Ranking nanobody variants against a universal stress protein

The target is the universal stress protein in QAH/OAS sulfhydrylase 3'region-like, from Neoheterodontei.

Target sequence: MATPEEKRIVVIATDGSDHSDYAFDYYLQHVRKENDSVCLVNVPESYDLTLASPATVDSIVKDLKKKLKIIEDKSAKKIQENKLHGKFRTGQGKPGEVICQLAKEEKADLIVIGTRGLGKIRRTFLGSVSDFVVHHADMPVLVCRQETKGKHDDKEKQQKEKQQKKA

Starting nanobody, numbered sequentially rather than by an antibody scheme: QVQLVESGGGVVQPGRSLRLSCAASGFYLSMYNVGWYRQAPGKQRELVASIEFLDDKLNYADSVKGRFTISRDNSKNTMYLQMNSLKPEDTAVYYCAKLNTYGPSSEGNYWGQGTQVTVSS

Here is the predicted structure of the unmutated complex.
Amino acid sequence: MATPEEKRIVVIATDGSDHSDYAFDYYLQHVRKENDSVCLVNVPESYDLTLASPATVDSIVKDLKKKLKIIEDKSAKKIQENKLHGKFRTGQGKPGEVICQLAKEEKADLIVIGTRGLGKIRRTFLGSVSDFVVHHADMPVLVCRQETKGKHDDKEKQQKEKQQKKA
Amino acid sequence: QVQLVESGGGVVQPGRSLRLSCAASGFYLSMYNVGWYRQAPGKQRELVASIEFLDDKLNYADSVKGRFTISRDNSKNTMYLQMNSLKPEDTAVYYCAKLNTYGPSSEGNYWGQGTQVTVSS
Repeated sequence: MATPEEKRIVVIATDGSDHSDYAFDYYLQHVRKENDSVCLVNVPESYDLTLASPATVDSIVKDLKKKLKIIEDKSAKKIQENKLHGKFRTGQGKPGEVICQLAKEEKADLIVIGTRGLGKIRRTFLGSVSDFVVHHADMPVLVCRQETKGKHDDKEKQQKEKQQKKA
Repeated sequence: QVQLVESGGGVVQPGRSLRLSCAASGFYLSMYNVGWYRQAPGKQRELVASIEFLDDKLNYADSVKGRFTISRDNSKNTMYLQMNSLKPEDTAVYYCAKLNTYGPSSEGNYWGQGTQVTVSS
């Protein structure tokens, strides 16, 4: 409707997982503004290649590029299909640090990041990456928590079944 | 340890060419975004050219497009900057870099010590 001169830049962390896909979908449905420009960011896993042979390094590089190309292509399709303005970026290093640095470089107004629920880290409601980003980012951070319905539903069903069997 | 060693700088006349080299150790150039920055006296360090890790895409600053060519030899773990048709405004210290991200920010990058390029008549 309105076409203001203001430009909002949104960095969205993605790793190809269900949790990152949920964060992107949440942004589209509930957060998006018409003049947004998005930067989809992936930070690949770090590898210790100190003692690897040249052939092993070449193989790992090829595999990593293949995985990243799939994520880039999916990101480009999401941007195009939703008529967003945007791009894909990647960087190397610790994911939280790279995400914060890329957001700073892009002058992002918002970071959108997904997280797992209560998985293996029961005392933390945030994953290690989203926890770092929340504490170190220079701009607002939206953490999109996808409920792990499988685990929660199964745990609730198991508790109900145990109660019924005792009865 | 991560090390980057630049070489090939010097004093040349306008219109001439230089080739800069950057020998990397402690990491593989093919695993990272890598590139060349330059810093002229009194100015901020600026990106000149880069190679993106993902698809080996080459990027150039507008001021050097068509004149400079970045390349990489993975067997020698060495990156190059071929600088043709040099102009006085290309005078700067040139740094090779292991980029944390691609962009104007240098935060988190690893740098070499730099090599001086001077273009003067």

All structures and binding effects here are computed, not measured.

1. The starting nanobody is the first template, the best design so far against which a substitution is judged. Its Tyr32, in CDR1, rests against target Gln92. Is binding lost with Tyr32Ala? Prediction: Yes, binding declines. The variant cannot be placed reliably on the target, so its contacts are unknown. Alanine's single methyl group probably cannot supply the support that the ring gives.

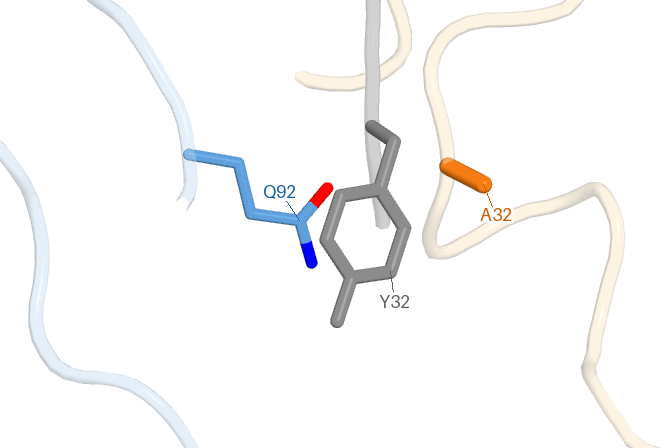
Tyr32Ala beside target Gln92, with the old side chain in gray, the new one in orange and the target in blue. In every panel, a dashed line is a polar contact in that particular model; the text counts only contacts that most of the models share.

2. In the binder's CDR3, Thr101 lies against Leu102 and hydrogen bonds to Glu105, both on a target helix. Does the Thr101Gly variant outperform the template at binding? Prediction: No, they perform alike, and the template stays. Glycine has no side chain and only grazes target Arg89 and Glu105. The contacts do not explain why losing threonine costs so little here.

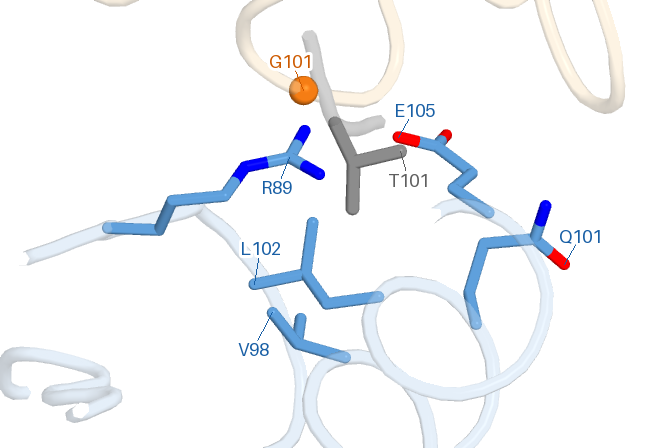
Thr101Gly with target Arg89, Val98, Gln101, Leu102 and Glu105.

3. Binder Tyr28, in CDR1, meets the hydrophobic target residues Leu49 and Val57. If the budget covers only variants that improve binding, does Tyr28Phe qualify? Prediction: It does not; binding is flat. Phenylalanine reaches the same two residues, which suggests that the ring matters more than the hydroxyl in this template.

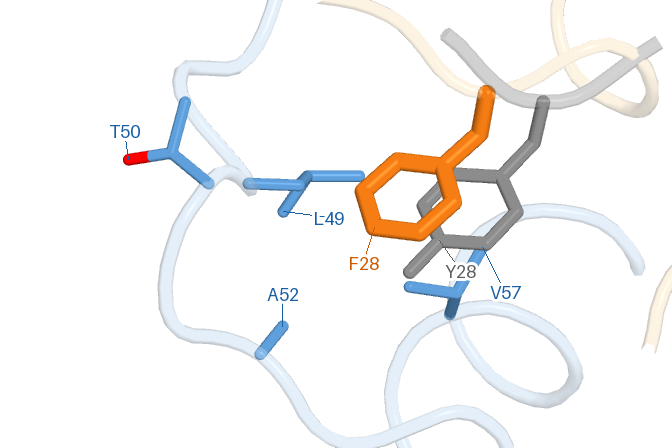
Tyr28Phe with target Leu49, Thr50, Ala52 and Val57.

4. Binder Glu107, in CDR3, forms a salt bridge with target Lys104 and, through its backbone, a hydrogen bond to target Gln101. Is the Glu107Ser variant worse at binding than the template? Prediction: No, they are comparable. Serine only brushes target Gln101 and Glu105, and binder Thr101 loses its hydrogen bond to Glu105. These polar links may bring little net benefit because water competes for the same groups.

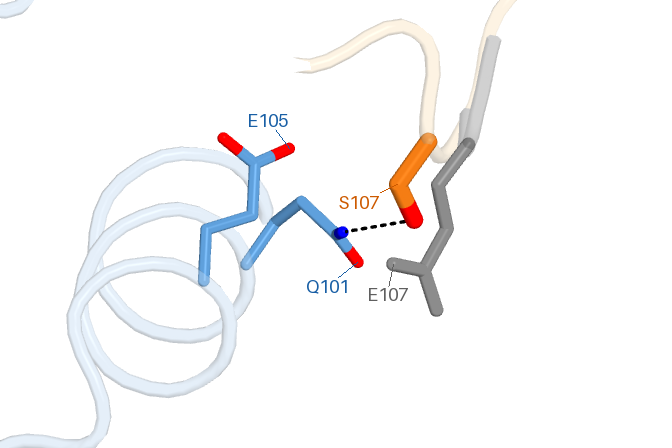
Glu107Ser with target Gln101 and Glu105, the old binder overlaid on the new pose.

5. Binder Phe53, in CDR2, sits against Leu64, Lys65 and Leu68 along a target helix. How does Phe53Ile affect the thermodynamic favorability of binding? Prediction: It goes down. No trustworthy arrangement of the complex emerges. Isoleucine is hydrophobic too, so the helix face may need the reach and flat shape of the ring, which a shorter, branched side chain lacks.

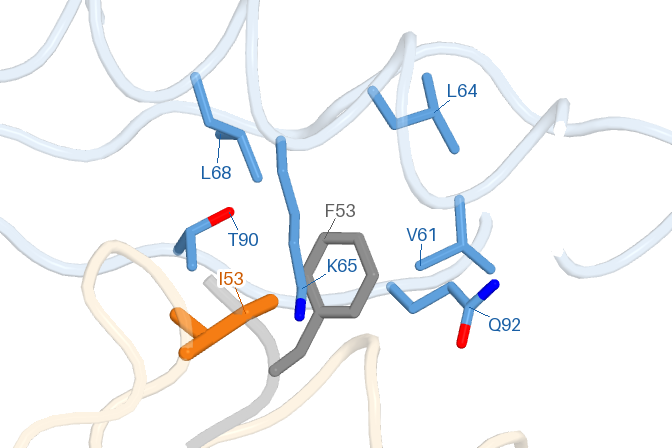
Phe53Ile with target Val61, Leu64, Lys65, Leu68, Thr90 and Gln92.

6. Binder Asn100, in CDR3, touches target Gln101 and hydrogen bonds to it. Is binding lost with Asn100Phe? Prediction: No, it is preserved, with no clear gain, so the template stays. The ring spreads over target Glu97, Val98 and Gln101 but cannot make the hydrogen bond. The wider contact may be offset by the cost of accommodating a bulky, rigid group.

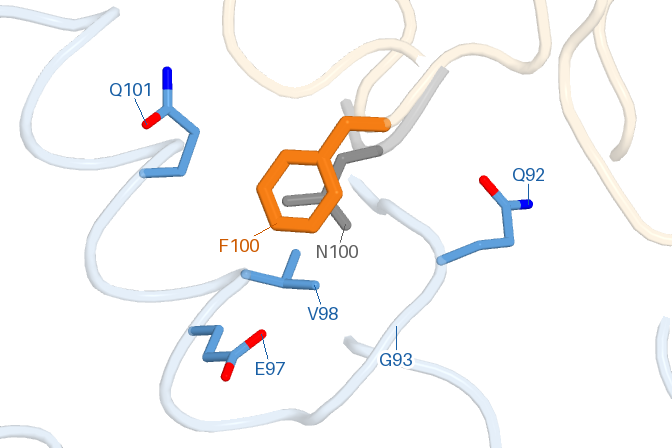
Asn100Phe with target Gln92, Gly93, Glu97, Val98 and Gln101.

7. Binder Tyr102, in CDR3, uses its backbone to hydrogen bond to Arg89 on a target strand. Does the Tyr102Asp variant outperform the template at binding? Prediction: Yes, by a large margin, and it becomes the template. Aspartate nestles against target Arg89 and Thr90, makes a salt bridge with the arginine, and hydrogen bonds to the Thr90 backbone through both its side chain and its own backbone. Elsewhere, binder Tyr28 gains a hydrogen bond to the backbone of target Ala52, and binder Asn33 bonds to target Gln92 through both backbone and side chain. A short acid facing a positive charge probably anchors CDR3 and helps CDR1 settle as well.

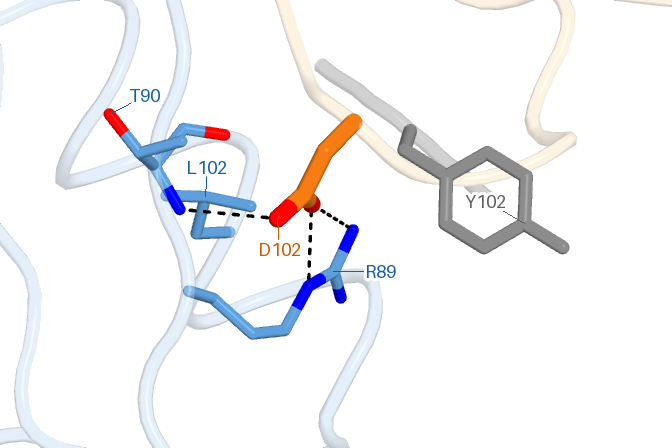
Tyr102Asp with target Arg89, Thr90 and Leu102.

8. In the new template, binder Tyr32 still leans on target Gln92. Only variants that improve binding earn a place, so does Tyr32Phe qualify? Prediction: It does not; binding stays level. Phenylalanine keeps the Gln92 contact. Together with the decline for alanine in step 1, this suggests that the ring is useful and the hydroxyl dispensable.

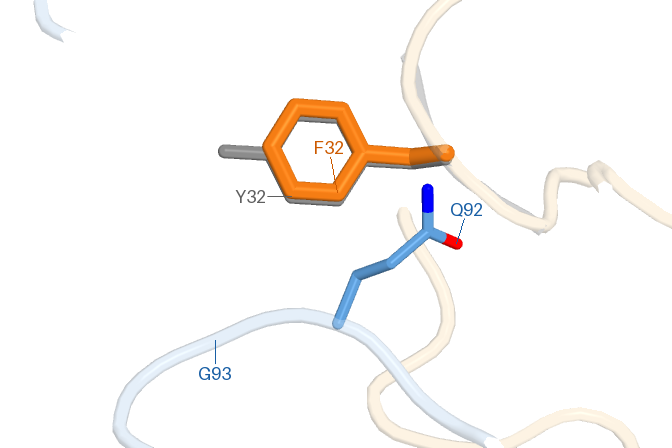
Tyr32Phe with target Gln92 and Gly93.

9. With Asp102 beside it, binder Thr101 contacts target Gln101, Leu102 and Glu105 and hydrogen bonds to the last. Is the Thr101Gly variant worse at binding than this template? Prediction: Yes, far worse. Glycine makes only glancing contact with target Thr90 and Gly91, and the hydrogen bonds that binder Tyr28 and Asn33 gained in step 7 disappear. The same substitution is neutral in step 2, so its effect depends on the neighboring residue. Threonine plausibly braces the arrangement that Asp102 sets up, while flexible glycine lets it slip.

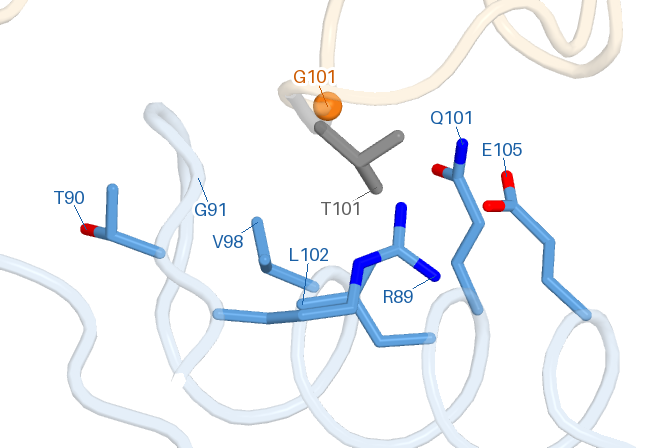
Thr101Gly with target residues including Thr90, Gly91, Gln101, Leu102 and Glu105.

10. Binder Glu52, in CDR2, has no consistent contact with the target. How does the charge reversal Glu52Arg affect the thermodynamic favorability of binding? Prediction: It goes up, and Arg52 joins Asp102 in the template. Arginine finds no lasting target partner either. Binder Asn33 loses its backbone hydrogen bond to target Gln92, while binder Asp102 loses its close fit against target Arg89 and its side-chain bond to the Thr90 backbone. The contacts do not explain the gain, though longer-range electrostatics or a change in loop shape might.

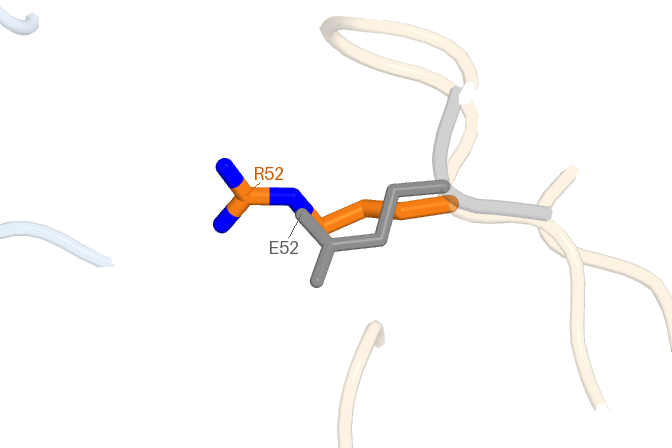
Glu52Arg, with no target residue near enough to be drawn.

11. Binder Asn100 now has a backbone-to-backbone hydrogen bond with target Gln92, as well as its side-chain bond to target Gln101. Is binding lost with Asn100Ser? Prediction: No, it holds at about the same level, and the template is unchanged. Serine keeps only the backbone bond. Binder Met31 gains contact with target Leu64, binder Asn33 recovers its backbone bond to Gln92, and binder Asp102 again fits against target Arg89. The binder's framework Arg72 also no longer sits near the like charge of target Lys65. Either the bond to Gln101 is worth little or these shifts make up for it.

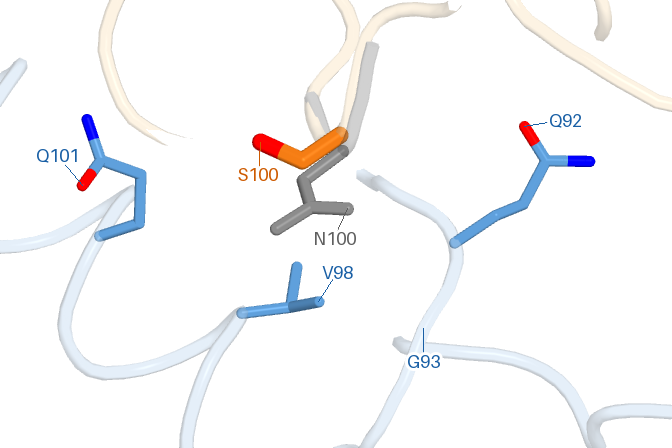
Asn100Ser with target Gln92, Gly93, Val98 and Gln101.

12. The template thus retains Asn100 and its hydrogen bonds to target Gln92 and Gln101. Does the Asn100Leu variant outperform it at binding? Prediction: Yes, it does, and Leu100 is carried forward. Leucine preserves the backbone bond with Gln92 and lies against target Val98 and Gln101. Binder Leu54 gains contact with target Lys69, and binder Asp102 closes up to target Thr90 and regains its side-chain bond there, while binder Glu107 loses its backbone bond to Gln101. Leucine probably suits the nonpolar surface around Val98. Phenylalanine brings no gain in step 6, so shape may matter too, although that step uses a different template.

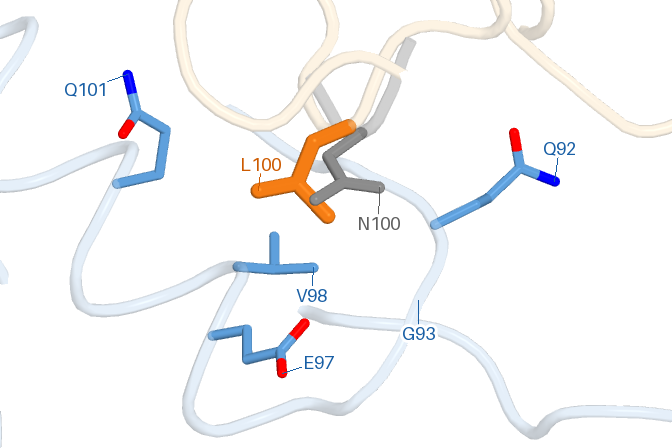
Asn100Leu with target Gln92, Gly93, Glu97, Val98 and Gln101.

13. Binder Glu107 is left with just its salt bridge to target Lys104. With a budget for improved binding only, does Glu107Asn qualify? Prediction: It does not; binding is flat. Neutral asparagine gives up the salt bridge and merely skims target Gln101 and Lys104. As in step 4, the charge pair seems to add little.

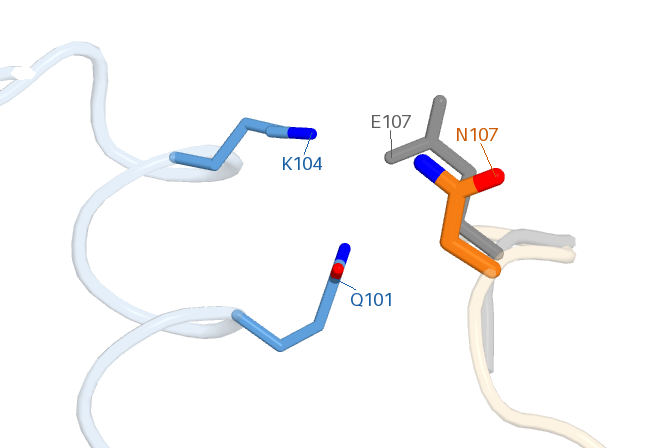
Glu107Asn with target Gln101 and Lys104.

14. Glu107Ala replaces that same binder glutamate, the partner of target Lys104, with a small nonpolar residue. Is this variant worse at binding than the template? Prediction: No, the two are comparable, and Glu107 stays. Alanine has only faint contact with target Gln101. With serine, asparagine and alanine all tolerated, this side chain probably carries little of the interface.

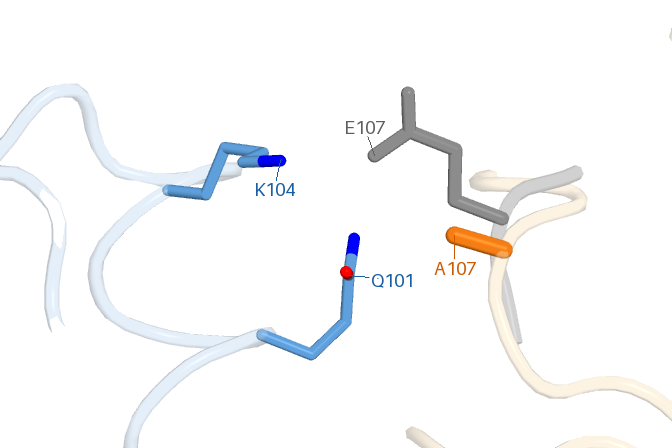
Glu107Ala with target Gln101 and Lys104.

15. Binder Met31, in CDR1, lies among target Leu49, Ile60, Val61 and Leu64, and its backbone hydrogen bonds to target Gln92. How does Met31Ile affect the thermodynamic favorability of binding? Prediction: It is essentially unaffected, so methionine remains. Isoleucine keeps all these contacts except Ile60, and binder Phe53 now reaches target Val61. This hydrophobic patch appears to accept either side-chain shape.

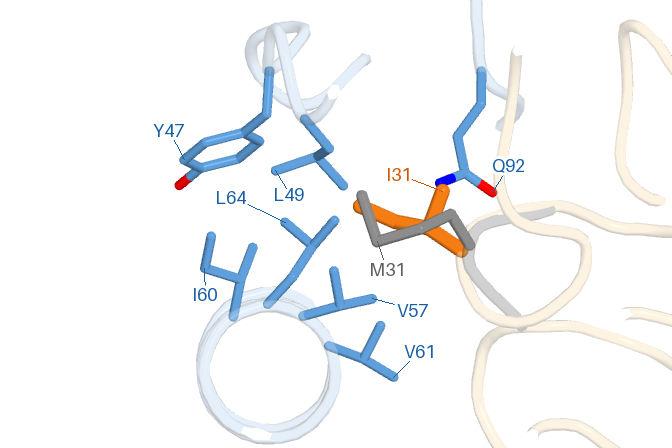
Met31Ile with target residues including Leu49, Ile60, Val61, Leu64 and Gln92.

16. In the template, binder Phe53 presses against target Leu64, Lys65, Leu68 and Gln92. Is binding lost with Phe53Glu? Prediction: Yes, it declines steeply. Glutamate hardly reaches Lys65, Leu68 and Gln92, and binder Met31 loses both its contact with target Ile60 and its backbone bond to Gln92. Removing the ring and placing a charge beside leucines probably costs far more than the nearby lysine can repay.

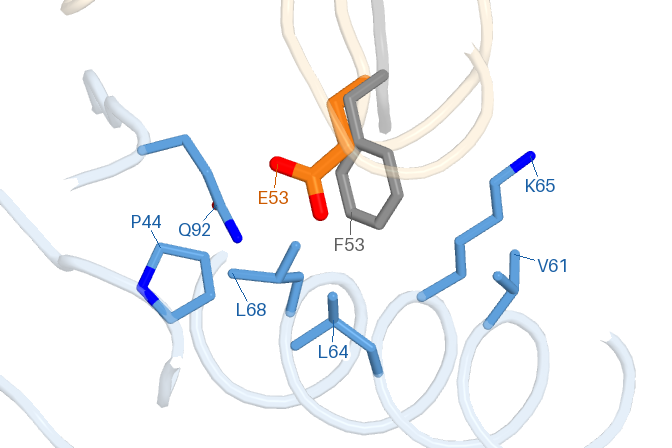
Phe53Glu with target Pro44, Val61, Leu64, Lys65, Leu68 and Gln92.

The best design of the series carries Glu52Arg, Asn100Leu and Tyr102Asp. It is predicted to bind far better than the starting nanobody, and its interface is modelled with confidence.

Final sequence: QVQLVESGGGVVQPGRSLRLSCAASGFYLSMYNVGWYRQAPGKQRELVASIRFLDDKLNYADSVKGRFTISRDNSKNTMYLQMNSLKPEDTAVYYCAKLLTDGPSSEGNYWGQGTQVTVSS

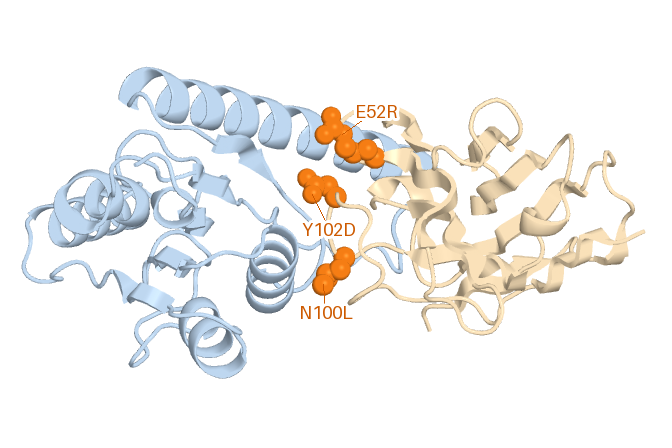
The whole final complex, with the target in pale blue, the binder in pale orange and the side chains that differ from the start as orange spheres.

Against this target, the predictions favor a binder whose CDR3 is anchored at positions 100 to 102. The largest gain comes from aspartate at 102, paired with target Arg89 and the Thr90 backbone. Beside it, they favor threonine at 101, against the target helix bearing Leu102 and Glu105, and leucine at 100, covering target Val98 while its backbone bonds to Gln92.

In the binder's other loops, they favor phenylalanine at 53 against target Leu64 and Leu68, and an aromatic ring at 32 against target Gln92. Tyrosine or phenylalanine at 28, and methionine or isoleucine at 31, serve about equally on the hydrophobic surface around target Leu49. Arginine is preferred to glutamate at binder position 52 for reasons the contacts leave open, while 107 tolerates every replacement tried. The predictions argue against isoleucine and especially glutamate at 53, alanine at 32, and glycine at 101 once Asp102 is in place.